The surface that the binder covers on this target, a tetratricopeptide repeat protein from Enterobacterales, is built mostly from helices, with a few loop residues between them. It offers aromatic and aliphatic side chains for packing, mixed with polar groups and many acidic ones. The binder is a nanobody (VHH). Every complex discussed here is a model, and every binding outcome is predicted from such models rather than measured.

The target sequence, possibly one domain of the protein: TRETYNADGVSIIHCYINNKSIDSLYNPIEIREKASQSDDNAQYELGKYHYTCQDYDRGLKWLEKSADHKNIKALFLLAQMYNEGDGVKEDQTKYFSYLLKAAQLGLSDAQVEIGYLYLVGEGVEKNLPEAYQWHIKAAEQGNVHAHYNLGWIYQNGDGTEKNLDKAKFHFTVAAKSGMREAYEELKKLESNK

The starting nanobody: QWQLVESGGGLVQAGGSLRLSCTASGRSLSVYRVGWYRQTAGNEREWVAYINLFRYTDYADSVKGRFTISRDNAKNTVYLQMNSLKPEDTAVYYCAASRPGNGSDFREEGINSWGQGTPVTVSS

Folding the sequences together gives this model.
């Protein structure tokens, strides 16, 4: 690690991999003190820093403490660590458990991801109505991928009644946000008159 | 740690056909965008085709009409049927998987997992 100071004289520590700064931690003494006092945001920041710097043991320790305090970012990062086996043995059950907690706390990216796990039954029994409901929750927050998936869900009738008008609506929202797949699918639906 | 495994590569004469397979162990591919890239020596990887969880497909212009991507979710496998092969199709072919939230396109920077590659040689 290397220590630098910003324009206000505040300490910043950096980690380097292959001579590139990979991540930095702002005000490391203060952050460590707050984390020790159960500040879940500080625990997340410290855990994320160690994780990004490939100190997976310390990263996991702090992220788990943060997640025990229901920190959404920590829950979601832990889910991804278990999904990919980053610093832990891959565990699809723990992946699903952490992801579900983040989704229940309102993270739309976690809600979309939970929705597609129910579509295929990975780590949970396949359940199309549950998949549909999670995608609806994410779309209500403006999640673009939720809108794209709902376009297909309504087109196919997956966990809800087939409805081409609703399919076109959701594809339109996703396409306006720049999602090319949604635009191409909308064109196909419109050209079939 | 889950892995993508390609098979089906080899040597074929121009005009011939090959079918590549990409299988995952310990992970369902059904929610992934799955596709193929190829690479010749000294060049960047080139996108070839992809298929998403809803079976939407797209192809590079250079292979359109000759290659077909498909998926068999029961076998947890994605296929690339390569017909009317040309010497310029000679490359190492890589299977790639991306979660639906990683970028707007099937781009190399958004790939979560890569296979080891399977060489394909098309002789004149």
């Amino acid at each position: 690690t290397r220590e630098t100071y910003n324009a206000d004289g505040v300490s910043i520590i950096h980690c380097y991999i292959n001579n590139k700064s990979i991540d930095s931690l702002y005000n490391p003494i203060e952050i460590r003190e707050k984390a020790s006092q159960s500040d879940d945001n500080a625990q997340y920041e410290l855990g994320k820093y160690h994780y990004t710097c490939q100190d997976y043991d310390r990263g996991l320790k702090w992220l788990e403490k943060s997640a025990d305090h229901k920190n959404i970012k920590a829950l979601f990062l832990l889910a991804q660590m278990y999904n990919e086996g980053d610093g832990v043995k891959e565990d699809q059950t723990k992946y699903f458990s952490y992801l579900l907690k983040a989704a229940q706390l309102g993270l739309s990216d976690a809600q979309v991801e939970i929705g597609y796990l129910y579509l295929v039954g990975e780590g949970v029994e396949k359940n199309l109505p549950e998949a549909y409901q999670w995608h609806i929750k994410a779309a209500e927050q403006g999640n673009v991928h939720a809108h794209y998936n709902l376009g297909w869900i309504y087109q196919n009738g997956d966990g809800t009644e087939k409805n081409l008008d609703k399919a076109k609506f959701h594809f339109t929202v996703a396409a306006k946000s720049g999602m090319r797949e949604a635009y191409e699918e909308l064109k196909k639906l419109e050209s079939n008159k | 740690q889950w892995q993508l495994v390609e098979s089906g590569g080899g040597l074929v004469q121009a005009g011939g056909s090959l079918r590549l397979s990409c299988t995952a162990s310990g992970r369902s591919l059904s929610v992934y965008r799955v596709g193929w890239y190829r690479q010749t020596a000294g060049n960047e990887r080139e996108w070839v085709a992809y298929i998403n969880l809803f079976r939407y497909t797209d192809y590079a212009d250079s292979v359109k009409g000759r290659f077909t991507i498909s998926r068999d979710n029961a076998k947890n496998t994605v296929y690339l049927q390569m017909n009317s092969l040309k010497p310029e199709d000679t490359a190492v072919y890589y299977c790639a998987a991306s979660r639906p939230g990683n970028g707007s396109d099937f781009r190399e920077e958004g790939i979560n997992s890569w296979g080891q590659g399977t060489p394909v040689t098309v002789s004149s």

Numbering runs sequentially along each chain and follows no antibody scheme. In the starting complex, CDR1 uses R27 to form a salt bridge with target E90 and V31 to touch target V120. In CDR2, N52 hydrogen-bonds to target Y148, F54 lies against target L119, N149 and W152, and Y50, Y56 and D58 meet the charged stretch of target R180, E181 and E184. In CDR3, P100 rests on target Y116, while D105 pairs with target R180 close to the like charge of E181. Each mutant is made from, and compared with, the best design so far, called the parent.

The first mutant is G101L, in CDR3, and its predicted effect is positive. Glycine only grazes target H145, whereas leucine lies against target D109, V112, E113 and H145. A branched hydrocarbon can cover the valine, the histidine ring and the carbon portions of the acidic side chains, which probably explains the gain. Elsewhere, binder S28 gains a hydrogen bond to target E122, and binder R99 a salt bridge to target E113. This mutant becomes the parent.

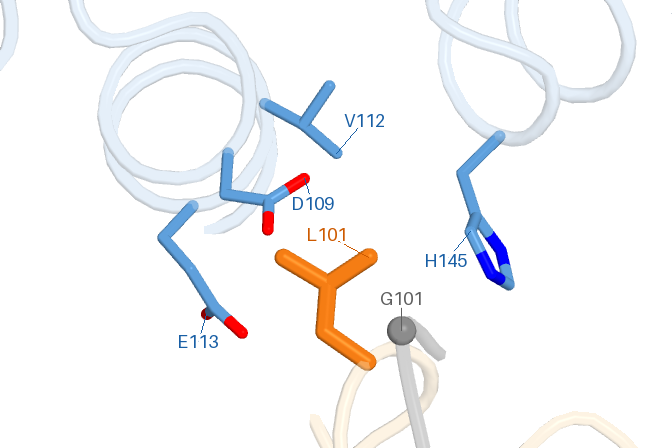
G101L beside target D109, V112, E113 and H145, with the old side chain in gray, the new one in orange and target residues in blue. Here and below, any dashes link polar atoms that lie close in one sampled model; the text follows the consensus of the predictions, so the two can differ.

F54Y + L101Y has a strongly negative predicted effect. In CDR2, binder Y54 keeps the phenylalanine's contact with target W152 but loses L119 and N149. In CDR3, Y101 stays on target V112 and E113 and trades D109 and H145 for Y116. The hydrogen bond from binder S28 also disappears. Either site may have trouble accommodating a larger side chain with a polar tip, but their shares of the loss cannot be separated.

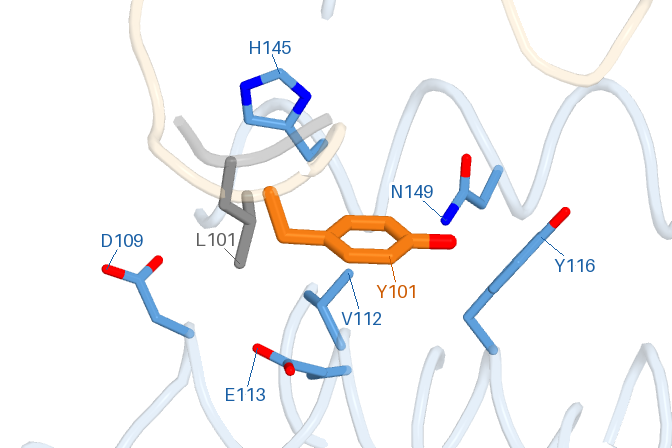
L101Y with target D109, V112, E113, Y116, H145 and N149.

For L53F, in CDR2, the predicted effect is negative. Leucine touches target Y116, and phenylalanine extends that contact to L119 and V120. An aromatic ring seems well matched to this hydrophobic patch, so the contacts do not explain the result. Touching more residues does not guarantee a better design, and the parent stays unchanged.

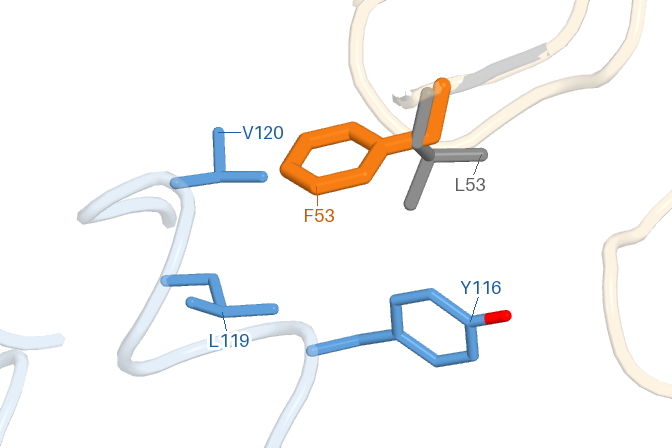
L53F with target Y116, L119 and V120.

L53V, at the same position, gives a strongly negative predicted effect. Valine still meets target Y116, but the nanobody shifts, and binder L101 loses target D109 and H145 as its neighbors N102 and G103 pick up contacts there. The shorter side chain, branched close to the backbone, may reach Y116 only at a cost to packing elsewhere.

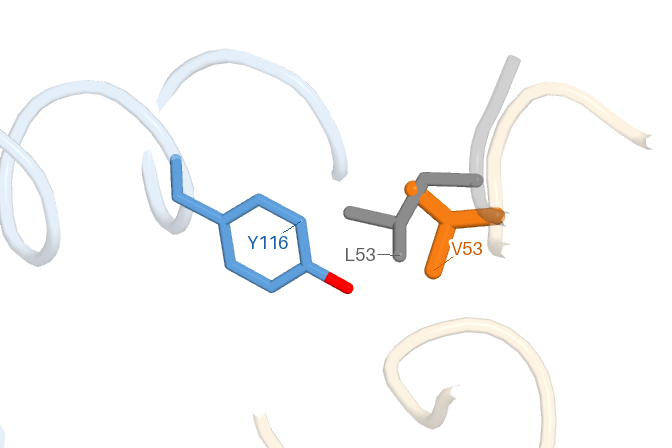
L53V with target Y116.

With R27K + L53F, the predicted effect is positive. In CDR1, lysine keeps the arginine's hydrogen bonds to the backbone and side chain of target N83 and its salt bridge to E90, while leaving Q92 and lying against E90. Binder F53 again spans target Y116, L119 and V120, and binder F54 gives up L119. Since L53F alone is unfavorable on the same parent, the improvement points to lysine, at least in the company of F53. Its compact charged tip may fit better beside N83. Both substitutions are carried forward.

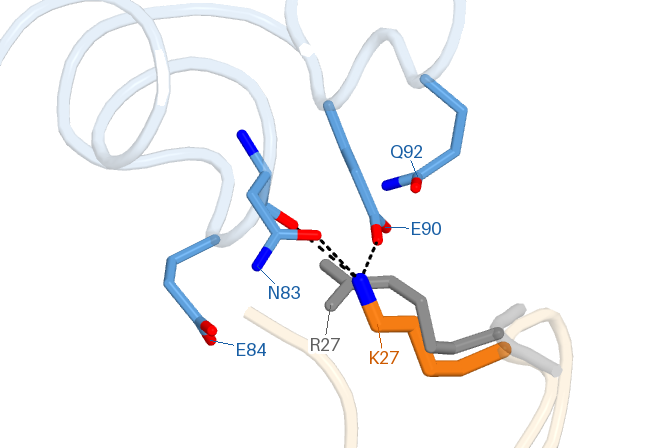
R27K with target N83, E84, E90 and Q92.

R99H, in CDR3, has a positive predicted effect. The parent's arginine hydrogen-bonds to target Y95, whereas histidine settles against target E113. Other contacts appear too: binder R33 forms a salt bridge with target E181, binder F54 reaches target Y148, and binder S104 meets target M179. The smaller residue may let the loops seat better, so the benefit need not be local. H99 joins the parent.

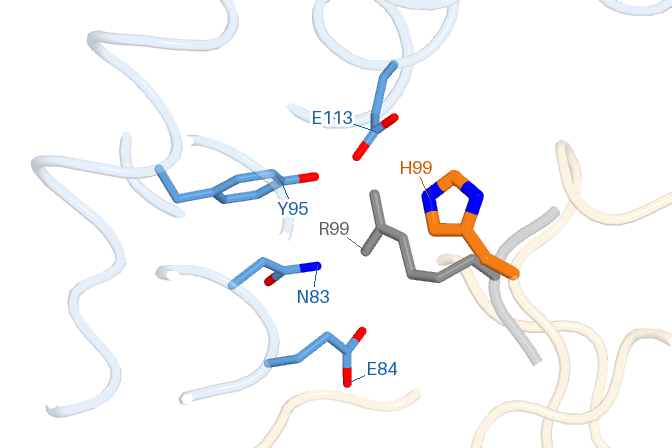
R99H with target N83, E84, Y95 and E113.

The predicted effect of P100Y, one position along, is strongly negative. Proline sits on target Y116, while tyrosine turns to target V112, E113 and H145 and hydrogen-bonds to the E113 backbone. Although new hydrogen bonds form to Y116, binder V31 loses target V120, and binder F53 loses both L119 and V120. Proline's small, rigid ring plausibly holds CDR3 in a shape that lets the other loops cover this hydrophobic patch.

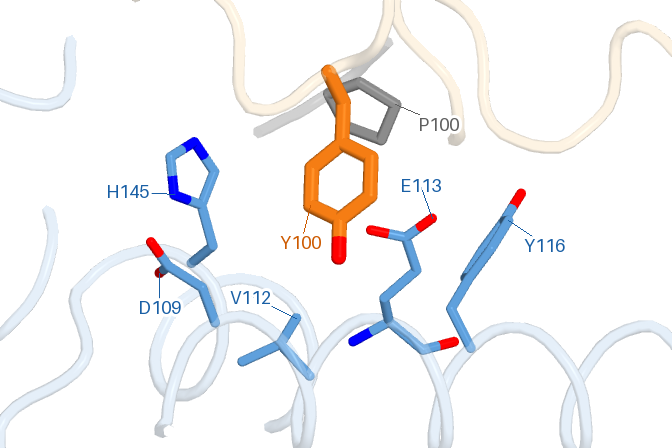
P100Y with target D109, V112, E113, Y116 and H145.

K27R restores the starting residue in CDR1, and the predicted effect is negative. In this parent, lysine hydrogen-bonds to both the backbone and the side chain of target N83. Arginine keeps only the backbone bond and adds salt bridges to target E84 and E90, while binder Q1 loses its backbone hydrogen bond with E84. Exposed salt bridges compete with water and may not repay these losses. This single substitution supports the preference for lysine, which is retained.

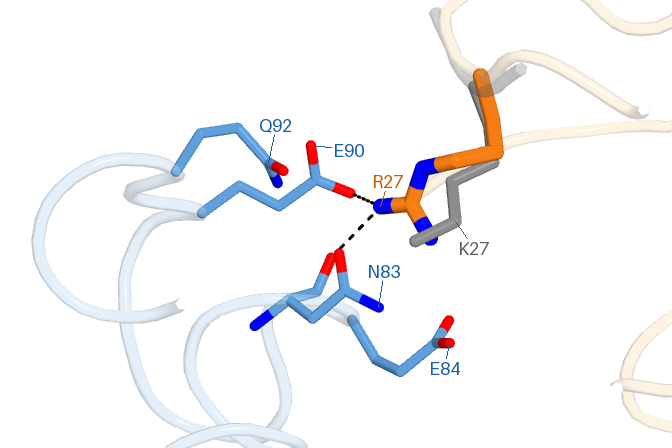
K27R with target N83, E84, E90 and Q92.

N52D, in CDR2, produces a large negative predicted effect. Aspartate has nearly the shape of asparagine and preserves the hydrogen bond to target Y148, yet binder F54 loses Y148 and binder S104 loses target M179. A likely cause is the new negative charge, which is costly to shield from water and poorly suited to an acidic surface.

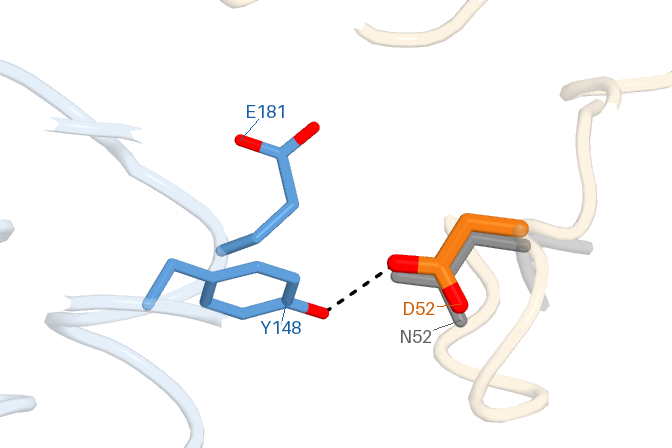
N52D with target Y148 and E181.

For N52Y, the predicted effect is also strongly negative. The model cannot place this mutant reliably on the target, so there are no new contacts to interpret. The ring may be too large for the space where asparagine bonds to target Y148. Together, the two substitutions suggest that binder position 52 needs a small, neutral, polar side chain.

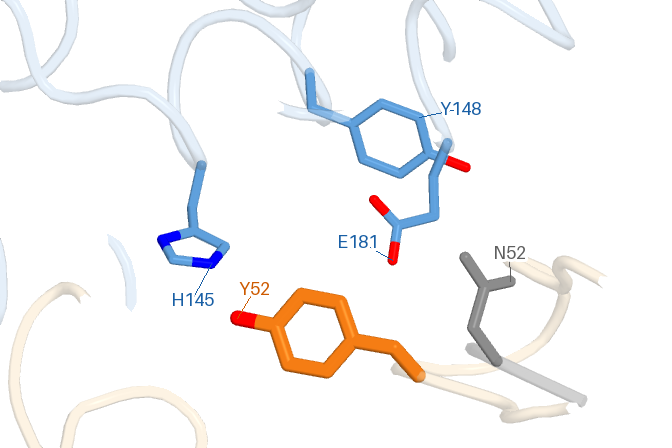
N52Y with target H145, Y148 and E181.

L101A shortens the CDR3 leucine, with a negative predicted effect. The packing against target D109, V112 and H145 vanishes, and alanine merely brushes E113. This mirrors the result of G101L: neither glycine nor alanine appears long enough to cover that surface. The parent keeps its leucine.

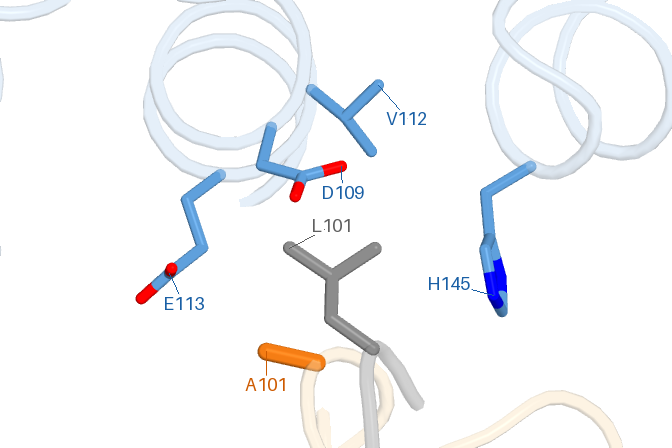
L101A with target D109, V112, E113 and H145.

Y32L + F53N changes CDR1 and CDR2 together, and its predicted effect is negative. Binder Y32 only skims target N83 and E84, and leucine makes no lasting contact. Binder N53 stays against target Y116 and adds a backbone hydrogen bond to it, but no longer covers L119 or V120. Binder V31, P100 and L101 also lose some packing. A polar amide may be a poor cover for the hydrophobic patch, although Y32L could contribute by altering support for the loops.

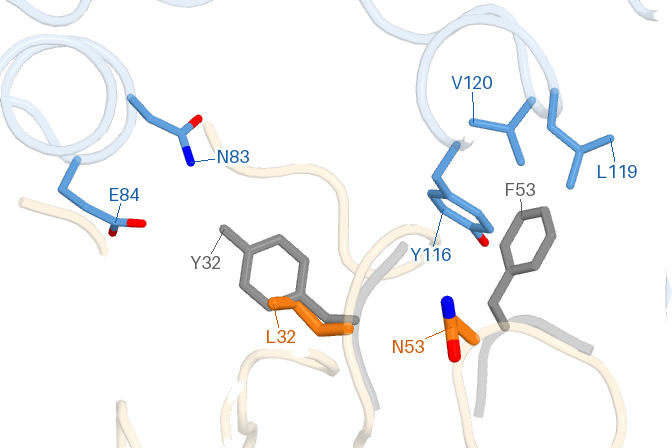
Y32L + F53N with target N83, E84, Y116, L119 and V120.

A strongly negative predicted effect follows from F54L. Leucine touches the same target residues as phenylalanine, namely Y148, N149 and W152. The losses are elsewhere, as binder V31 leaves target V120 and binder F53 leaves L119 and V120. The flat ring may fit the target's aromatic side chains more closely and thereby position its neighbors. An unchanged set of partners can hide a changed fit.

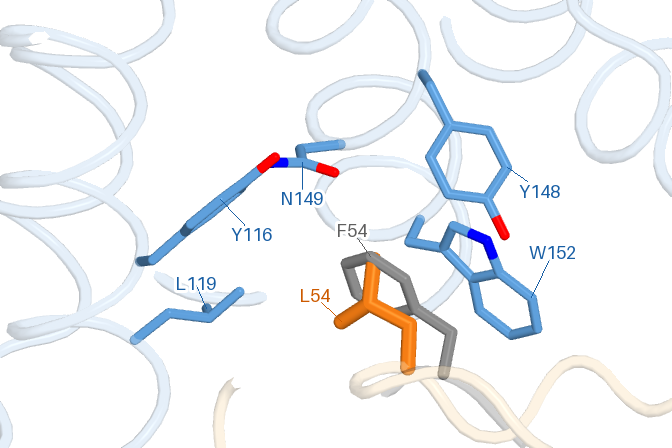
F54L with target Y116, L119, Y148, N149 and W152.

For K27Y, in CDR1, the predicted effect is large and negative. The lysine's hydrogen bonds to target N83 are gone, and tyrosine finds no stable partner. Binder Q1 also loses its backbone bond to target E84, and binder L101 loses target V112. A stiff, neutral ring apparently cannot replace a flexible, positively charged donor in this acidic region.

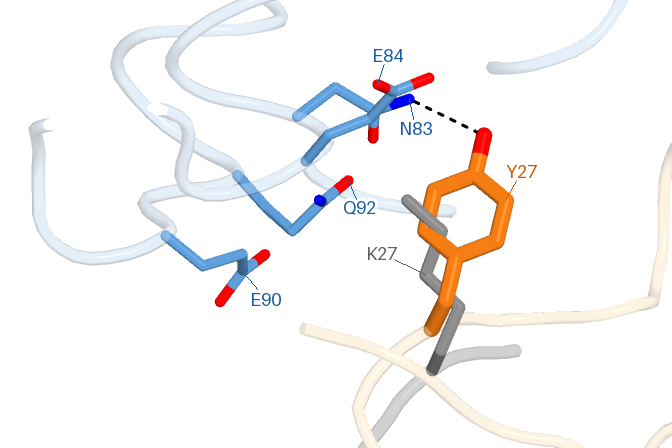
K27Y with target N83, E84, E90 and Q92.

V31T + Y50K has a strongly negative predicted effect. In the parent, V31 of CDR1 lies on target Y116 and V120, and Y50 of CDR2 both touches and hydrogen-bonds to target E181. The mutant yields no dependable binding geometry. Threonine brings a hydroxyl to a hydrophobic contact, and lysine removes a ring even though its charge complements E181. Either substitution could be responsible, and neither is kept.

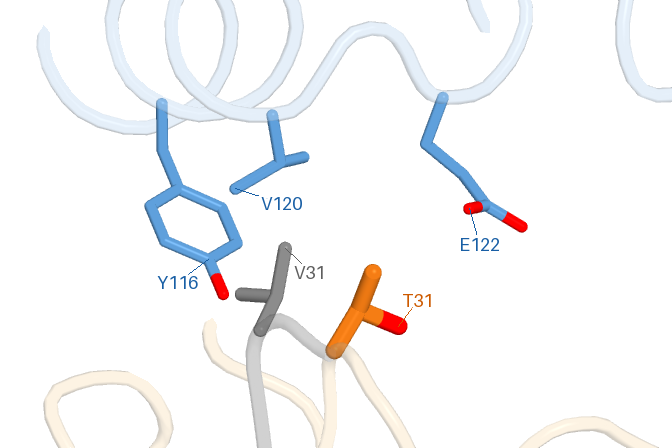
V31T with target Y116, V120 and E122.

The best design overall is R27K + L53F + R99H + G101L. Its predicted binding is far better than that of the starting nanobody, and its interface is modeled with confidence.

Its sequence: QWQLVESGGGLVQAGGSLRLSCTASGKSLSVYRVGWYRQTAGNEREWVAYINFFRYTDYADSVKGRFTISRDNAKNTVYLQMNSLKPEDTAVYYCAASHPLNGSDFREEGINSWGQGTPVTVSS

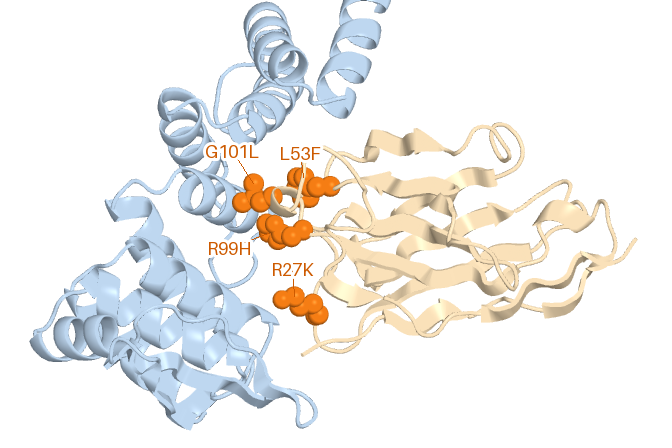
The whole final complex, with the target in pale blue, the binder in pale orange and the side chains that differ from the start as orange spheres.

Against this target, the predictions favor a binder that covers the hydrophobic patches and makes well-placed hydrogen bonds around them. They favor leucine at binder position 101 against target D109, V112 and H145, phenylalanine at 54 against target Y148, N149 and W152, and proline at 100 on target Y116. Binder V31 and a sizable hydrophobic residue at 53 cover the patch around Y116, although phenylalanine is never shown to beat leucine there. Among polar positions, the preferences are lysine at 27 for target N83, asparagine at 52 for target Y148, and histidine over arginine at 99 beside target E113. Binder R33, Y50, Y56 and D58 engage the target's R180 to E184 stretch, but none is varied alone.

The predictions disfavor charge or bulk at binder position 52, arginine or tyrosine at 27, tyrosine at 100, leucine at 54, and short side chains at 53 or 101. They also caution against substitutions that gain local contacts while drawing neighboring binder residues away from target L119 and V120.